Target, a leucine-rich repeat domain-containing protein from Oscillospiraceae: MKSKQNFVIENGVLTKYTGPGGDVAIPEGVTKIGGYAFSGCTGLTSVTIPAGVTKIEYWAFKGCTNLTSVTIPAGVTKIGWCAFKGCTGLTSVIIPESITSFGDRSFSDTPWLKSLGDFAAVNGILLKYQGVDRDVTIPAG

Starting binder, a 115-residue nanobody: QVQLVESGGGLVQAGGSLRLSCAASGFIFSRQAMYWYRQAPGKEREWVAAIGLREGDTEYADSVKGRFTISRDNAKNTVYLQMNSLKPEDTAVYYCYVDDDDDYWGQGTQVTVSA

Modelled complex:
């Protein structure tokens, strides 16, 4: 359903947001936040992601510099490559237990990732190991 | 059905170059980001490079940045990996990958870099 003026939605995938910044509520019925959907939306300050979303794809929120927090809804299993890269204002992220996969650099350049220290792990998944290279084996633990 | 077929691997001396290709079919290629991964003996599969839909939308693992270049040709449904200044640690099976409602992997092409 493509009834929302500022949302380009194809088969449940939000492919592009074309509206103004500020507080944005993604319509019910969206099941994926598609690649680039909010890329470069520097005015976005908050986003409400509906419960039916199961994936946040590559670069979805890349460069959303004024986004300060995000709650990833229960049911999301994957966060794509660079999905929140460059969200330089992002200090708070709520990660559901359903997440089993983080794409490389998914939270690069965020204060949230920096706050997790040199060995950033969430749900037992390594997000950072002294830099951005993910070819090293982490210690069990 | 989604198919990814890699080619262009081989044996090369350190400092040499190879160009990998991945022919894709079974999905709308121009609407999907494409990825290269690699798996060295005894290691987990690791991401190498990604290319998005817009010209210049590329990302690289730190270990290959400046040496590898990912590109795509939407008319040929093909993604490429130009690998320059190869090192023995680049030895691996290289896989093409796409997420098109599910994870799809190619069968891989072997790259071997001798000292």
């Amino acid at each position: 359903m493509k009834s929302k003026q500022n949302f380009v939605i194809e088969n449940g995938v939000l492919t592009k947001y074309t509206g103004p910044g500020g507080d944005v509520a993604i319509p019910e019925g969206v099941t994926k936040i598609g690649g680039y959907a909010f890329s470069g939306c520097t005015g976005l300050t908050s986003v409400t992601i509906p419960a039916g979303v199961t994936k946040i794809e590559y670069w979805a929120f890349k460069g959303c510099t004024n986004l300060t927090s995000v709650t990833i809804p229960a049911g999301v299993t994957k966060i794509g490559w660079c999905a929140f890269k460059g969200c330089t204002g992002l200090t708070s992220v709520i990660i559901p237990e359903s997440i089993t996969s983080f794409g490389d650099r998914s939270f690069s350049d965020t204060p949230w990732l920096k706050s997790l220290g040199d060995f950033a792990a969430v749900n037992g998944i390594l997000l950072k190991y002294q830099g951005v290279d993910r070819d090293v084996t982490i210690p069990a633990g | 059905q989604v198919q990814l077929v890699e080619s262009g691997g081989g044996l090369v001396q350190a400092g040499g170059s190879l160009r990998l290709s991945c022919a894709a079919s079974g999905f709308i290629f121009s609407r999907q980001a494409m990825y290269w991964y690699r798996q060295a003996p005894g290691k987990e599969r690791e991401w190498v490079a990604a290319i998005g839909l817009r010209e210049g939308d590329t990302e690289y693992a730190d270990s290959v940045k400046g040496r590898f270049t990912i590109s795509r040709d939407n008319a040929k449904n093909t993604v490429y990996l130009q690998m320059n200044s190869l090192k023995p640690e680049d030895t691996a099976v290289y896989y093409c990958y796409v997420d098109d409602d599910d994870d799809y992997w190619g069968q891989g092409t072997q790259v071997t870099v001798s000292a």

The target's site consists mostly of loops and combines aromatic residues (Tyr36, Tyr58, Trp59, Trp81) with positively charged ones, including Lys32, Lys55, Lys78 and Arg105. Numbering is sequential along each chain and follows no antibody scheme. All structures and binding outcomes here are computed, not measured in the lab.

## Round 1: Gly52

The binder's Gly52, in CDR2, grazes target Tyr36 and Trp59. How does tyrosine in place of Gly52 affect the favourability of binding?

Prediction: It is essentially unaffected, so glycine stays. The ring lies against target Tyr36, Tyr58 and Trp59, but binder Leu53 loses its packing and backbone hydrogen bond to Tyr36. Gains and losses may cancel.

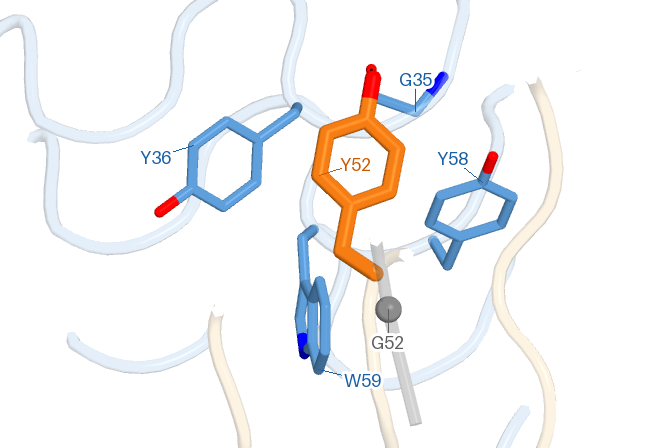
Tyrosine (orange) in place of Gly52 (gray), with target Gly35, Tyr36, Tyr58 and Trp59 (blue). Only one of the repeated predictions is pictured each time, with dashes for its possible hydrogen bonds; the discussion ignores those that don't recur across predictions.

## Round 2: Thr58

The binder's Thr58, in CDR2, makes no lasting target contact. Does glutamate in its place make a better binder?

Prediction: No, the two are on par, and threonine stays. Glutamate also finds no steady partner, which probably explains the tie.

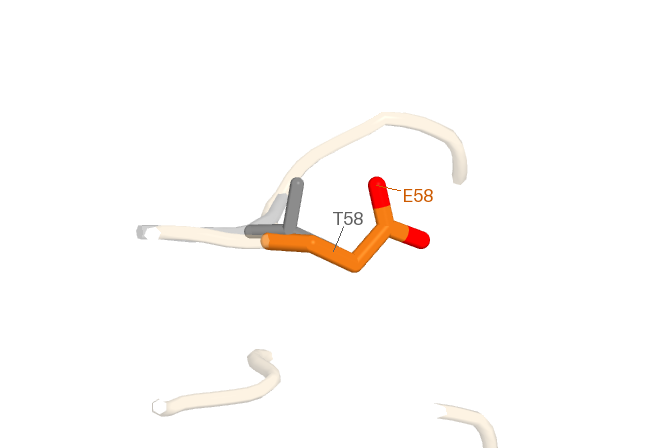
Glutamate in place of Thr58, with no target residue near enough to show.

## Round 3: Asp103

In CDR3, Asp103 forms a salt bridge with target Lys78. Is binding worse with glutamate in place of Asp103?

Prediction: No, it is comparable, and aspartate stays. The bridge survives, apparently accepting either length of acidic side chain.

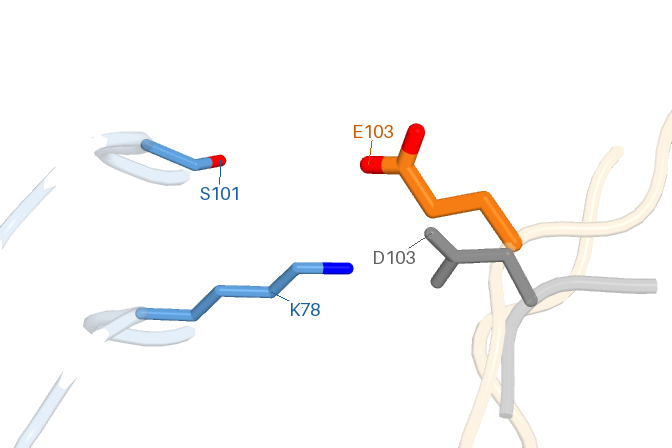
Glutamate in place of Asp103, with target Lys78 and Ser101.

## Round 4: Tyr97

CDR3's Tyr97 rests against target Trp81. Would glutamate in its place give a stronger or weaker candidate?

Prediction: Neither, it seems, so tyrosine stays. Glutamate has no stable contact, and the binder shifts: its Leu53 backbone bonds to target Tyr58 instead of Tyr36, and its Glu59 meets target Trp81, perhaps compensating.

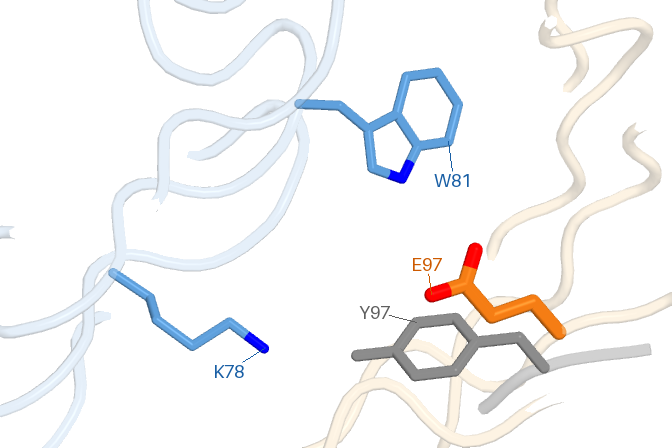
Glutamate in place of Tyr97, with target Lys78 and Trp81.

## Round 5: Arg54

CDR2's Arg54 touches target Tyr36 and lies near target Lys16. Would tyrosine in place of Arg54 be preferred for engaging the target?

Prediction: Yes, it binds better and is carried forward. Tyrosine keeps the Tyr36 contact and probably helps by removing repulsion between positive charges. Binder Glu59 also trades packing against target Lys85 for contact with Trp81 and a salt bridge to Arg105.

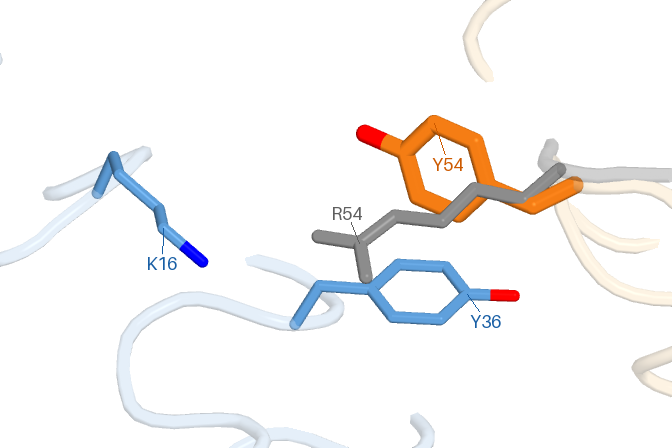
Tyrosine in place of Arg54, with target Lys16 and Tyr36.

## Round 6: Tyr35

CDR1's Tyr35 leans on target Trp81. How does tryptophan in its place affect the favourability of binding?

Prediction: It is about the same, so tyrosine stays. The larger ring adds target Tyr58, possibly offset by binder Glu59 leaving target Trp81.

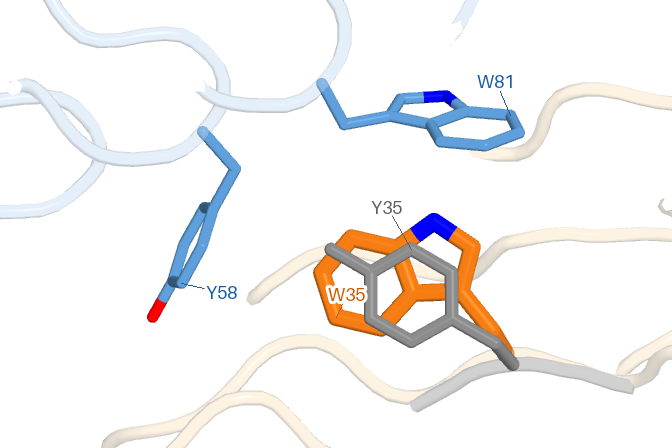
Tryptophan in place of Tyr35, with target Tyr58 and Trp81.

## Round 7: Gly52

Binder Gly52 lightly brushes target Tyr36 and Trp59. Does asparagine in its place improve on the best design so far?

Prediction: No, it makes a far poorer binder. No reliable binding arrangement emerges, so contacts cannot explain the drop.

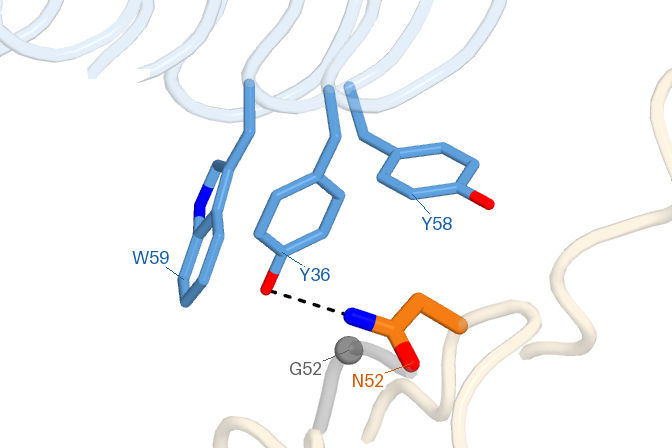
Asparagine in place of Gly52, with target Tyr36, Tyr58 and Trp59.

## Round 8: Asp57

CDR2's Asp57 hydrogen-bonds to target Tyr36 and sits against both it and Trp59. Is binding worse with proline in place of Asp57?

Prediction: Yes, far worse, and the binder cannot be placed with confidence. Proline cannot make aspartate's side-chain hydrogen bonds, and its rigid ring may distort the loop.

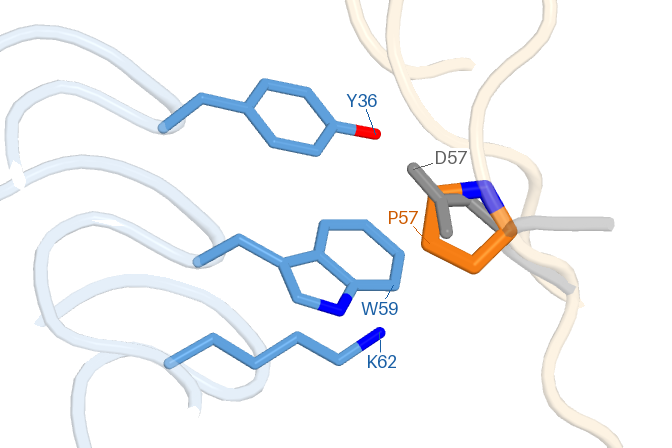
Proline in place of Asp57, overlaid on the earlier design's pose, with target Tyr36, Trp59 and Lys62.

## Round 9: Ala50

CDR2's Ala50 touches target Trp81. Would phenylalanine in its place give a stronger or weaker candidate?

Prediction: Much stronger, it seems, and the change is kept. The ring reaches target Tyr58, Trp59 and Trp81 together. The binder shifts, its Glu59 meeting target Trp59 but losing salt bridges to Lys85 and Arg105, and its Arg31 losing a backbone hydrogen bond to target Tyr58. Burying more aromatic surface likely outweighs these losses.

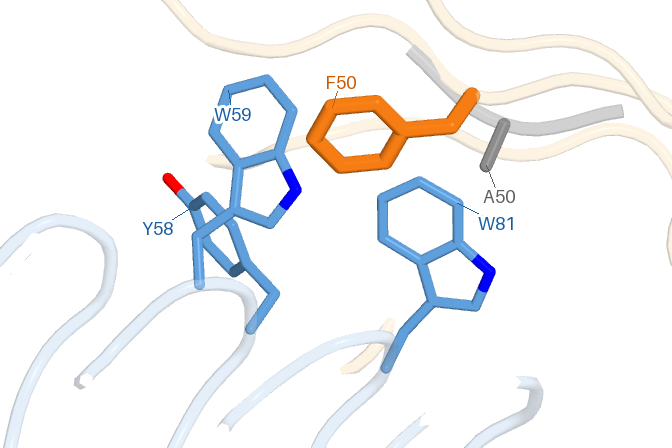
Phenylalanine in place of Ala50, with target Tyr58, Trp59 and Trp81.

## Round 10: Leu53

CDR2's Leu53 holds target Tyr36 through packing and a backbone hydrogen bond. Would isoleucine in its place be preferred?

Prediction: No, neither binds better, and leucine stays. Both contacts persist, plausibly because the side chains are similar and the bond uses the backbone.

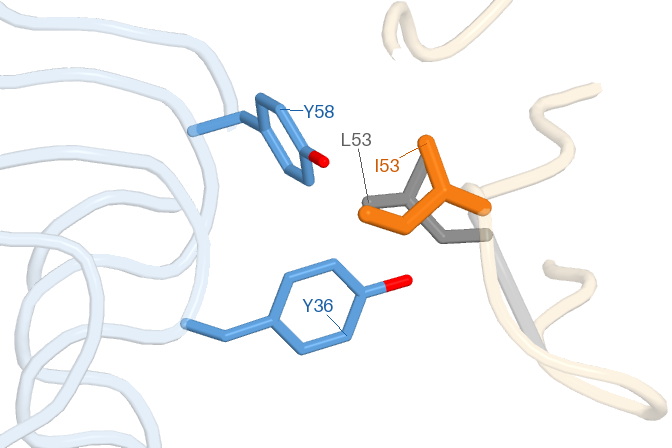
Isoleucine in place of Leu53, with target Tyr36 and Tyr58.

## Round 11: Tyr35

In the binder carrying Phe50, Tyr35 still contacts target Trp81. How does tryptophan in place of Tyr35 affect the favourability of binding?

Prediction: It goes up, and tryptophan is kept. It spans target Tyr58 and Trp81 as in round 6, but now costs no contact elsewhere. Phe50, or the shift that comes with it, seems to let the larger ring pay off.

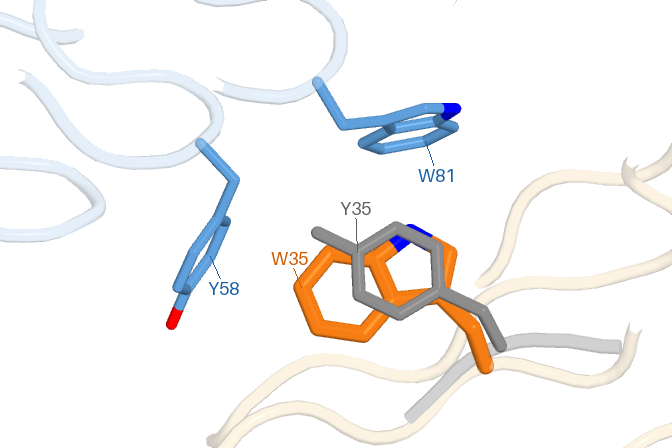
Tryptophan in place of Tyr35, with target Tyr58 and Trp81.

## Round 12: Asp57

Binder Asp57 lies against target Tyr36 and Trp59, hydrogen-bonding to the former. Does valine in its place make a better binder?

Prediction: No, a far poorer one. Valine keeps only Trp59, and binder Leu53 and Tyr54 also lose target Tyr36. Aspartate may hold this stretch of CDR2 in position.

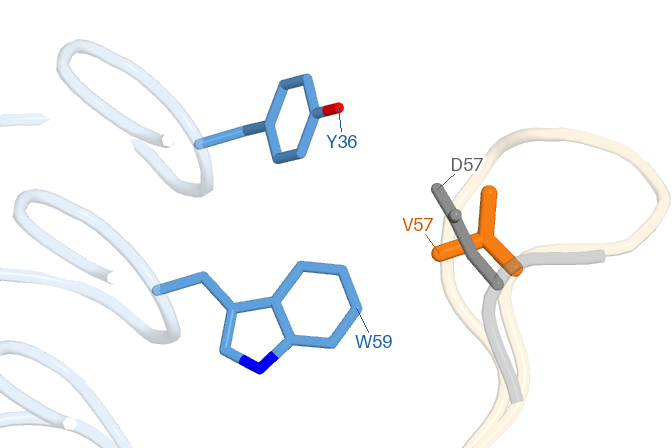
Valine in place of Asp57, with target Tyr36 and Trp59.

## Round 13: Trp35

Binder Trp35 spans target Tyr58 and Trp81. Is binding worse with arginine in its place?

Prediction: Yes, much worse. Arginine touches only Trp81, and the binder shifts. Its Tyr97 loses a hydrogen bond to target Lys78 and its Glu59 leaves Trp81, though its Asp101 gains a salt bridge to target Lys55. A flexible, charged chain probably covers these rings poorly.

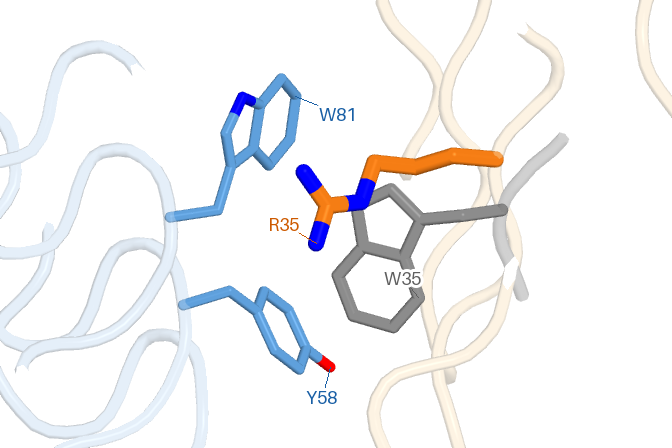
Arginine in place of Trp35, with target Tyr58 and Trp81.

## Round 14: Asp57

Binder Asp57 bonds to target Tyr36 and touches Trp59. Would asparagine in its place give a stronger or weaker candidate?

Prediction: Far weaker, it seems. Asparagine keeps aspartate's contacts, yet binder Leu53 loses its hold on target Tyr36. The charged carboxylate may matter for loop shape, though the contacts do not show how.

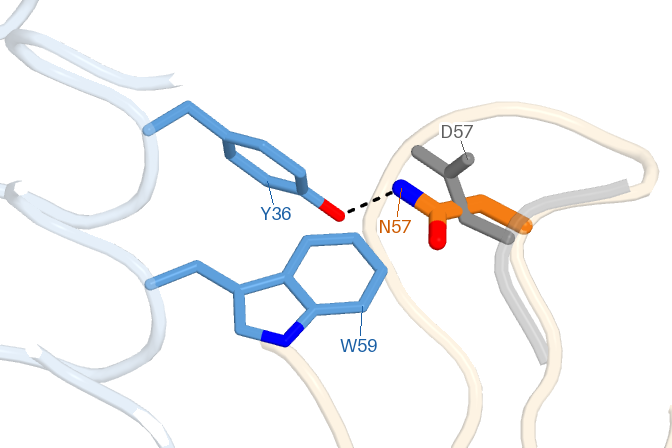
Asparagine in place of Asp57, with target Tyr36 and Trp59.

## Round 15: Gly52

Binder Gly52 now just skims target Tyr36. Would aspartate in its place be preferred?

Prediction: No, the best design so far binds much better. Aspartate contacts target Tyr36 and hydrogen-bonds to Tyr58, but binder Leu53 and Tyr54 both lose Tyr36, apparently a poor exchange.

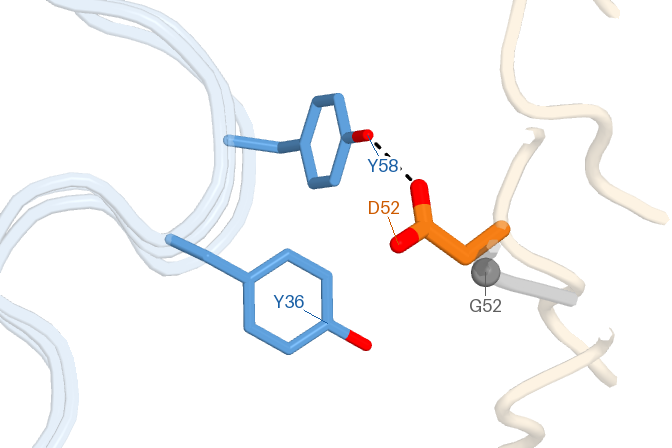
Aspartate in place of Gly52, with target Tyr36 and Tyr58.

## Round 16: Ala33

CDR1's Ala33 sits against target Tyr58. How does leucine in its place affect the favourability of binding?

Prediction: It falls sharply. With no dependable model of the complex, crowding against Tyr58 is only a guess at the cause.

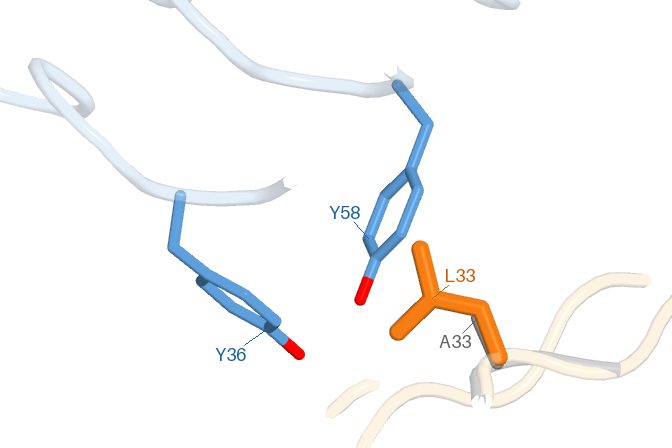
Leucine in place of Ala33, overlaid on the earlier design's pose, with target Tyr36 and Tyr58.

## Round 17: Gly52

Binder Gly52 makes only glancing contact with target Tyr36. Does arginine in its place make a better binder?

Prediction: No, a far poorer one. Arginine makes the same contacts as aspartate, the binder shifts, and its Leu53 and Tyr54 again leave target Tyr36. Since tyrosine is tolerated in the starting design, polarity among these rings may matter more than size alone.

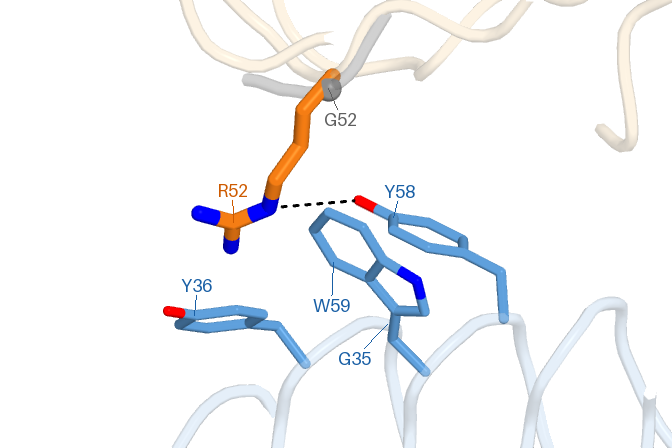
Arginine in place of Gly52, with target Gly35, Tyr36, Tyr58 and Trp59.

## Round 18: Asp102

CDR3's Asp102 scarcely reaches target Lys55. Is binding worse with glutamate in its place?

Prediction: No, it is comparable, and aspartate stays. The contact remains marginal, so the extra length probably adds little.

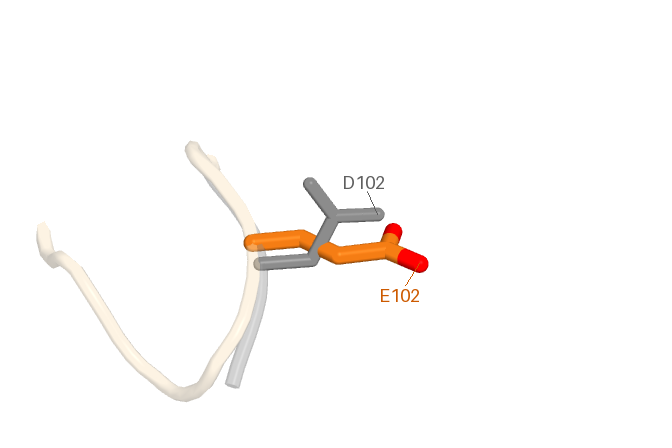
Glutamate in place of Asp102, with no target residue near enough to show.

## What the predictions favour

The best design overall carries tyrosine in place of Arg54, phenylalanine in place of Ala50 and tryptophan in place of Tyr35: QVQLVESGGGLVQAGGSLRLSCAASGFIFSRQAMWWYRQAPGKEREWVAFIGLYEGDTEYADSVKGRFTISRDNAKNTVYLQMNSLKPEDTAVYYCYVDDDDDYWGQGTQVTVSA

It is predicted to bind far better than the start, with a confidently modelled interface.

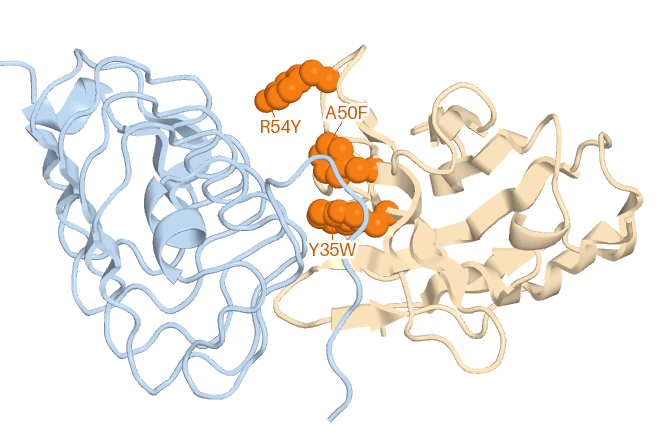
The final complex, with the target pale blue, the binder pale orange and its changed side chains Trp35, Phe50 and Tyr54 as orange spheres.

The predictions favour aromatic side chains against the target's rings: binder Phe50 and Trp35 over the patch formed by target Tyr58, Trp59 and Trp81, and an uncharged Tyr54 on target Tyr36. Binder Asp57 and the backbone of Leu53 supply hydrogen bonds to Tyr36, with isoleucine equally acceptable at 53. The binder's acidic Asp99, Asp101 and Asp103 pair with target Lys55, Lys32 and Lys78 respectively, and glutamate also serves at 103.

They also favour keeping binder Ala33 small, Gly52 as glycine and Asp57 as aspartate. The changes to avoid are leucine at 33, arginine at 35, asparagine or charged residues at 52, and proline, valine or even asparagine at 57.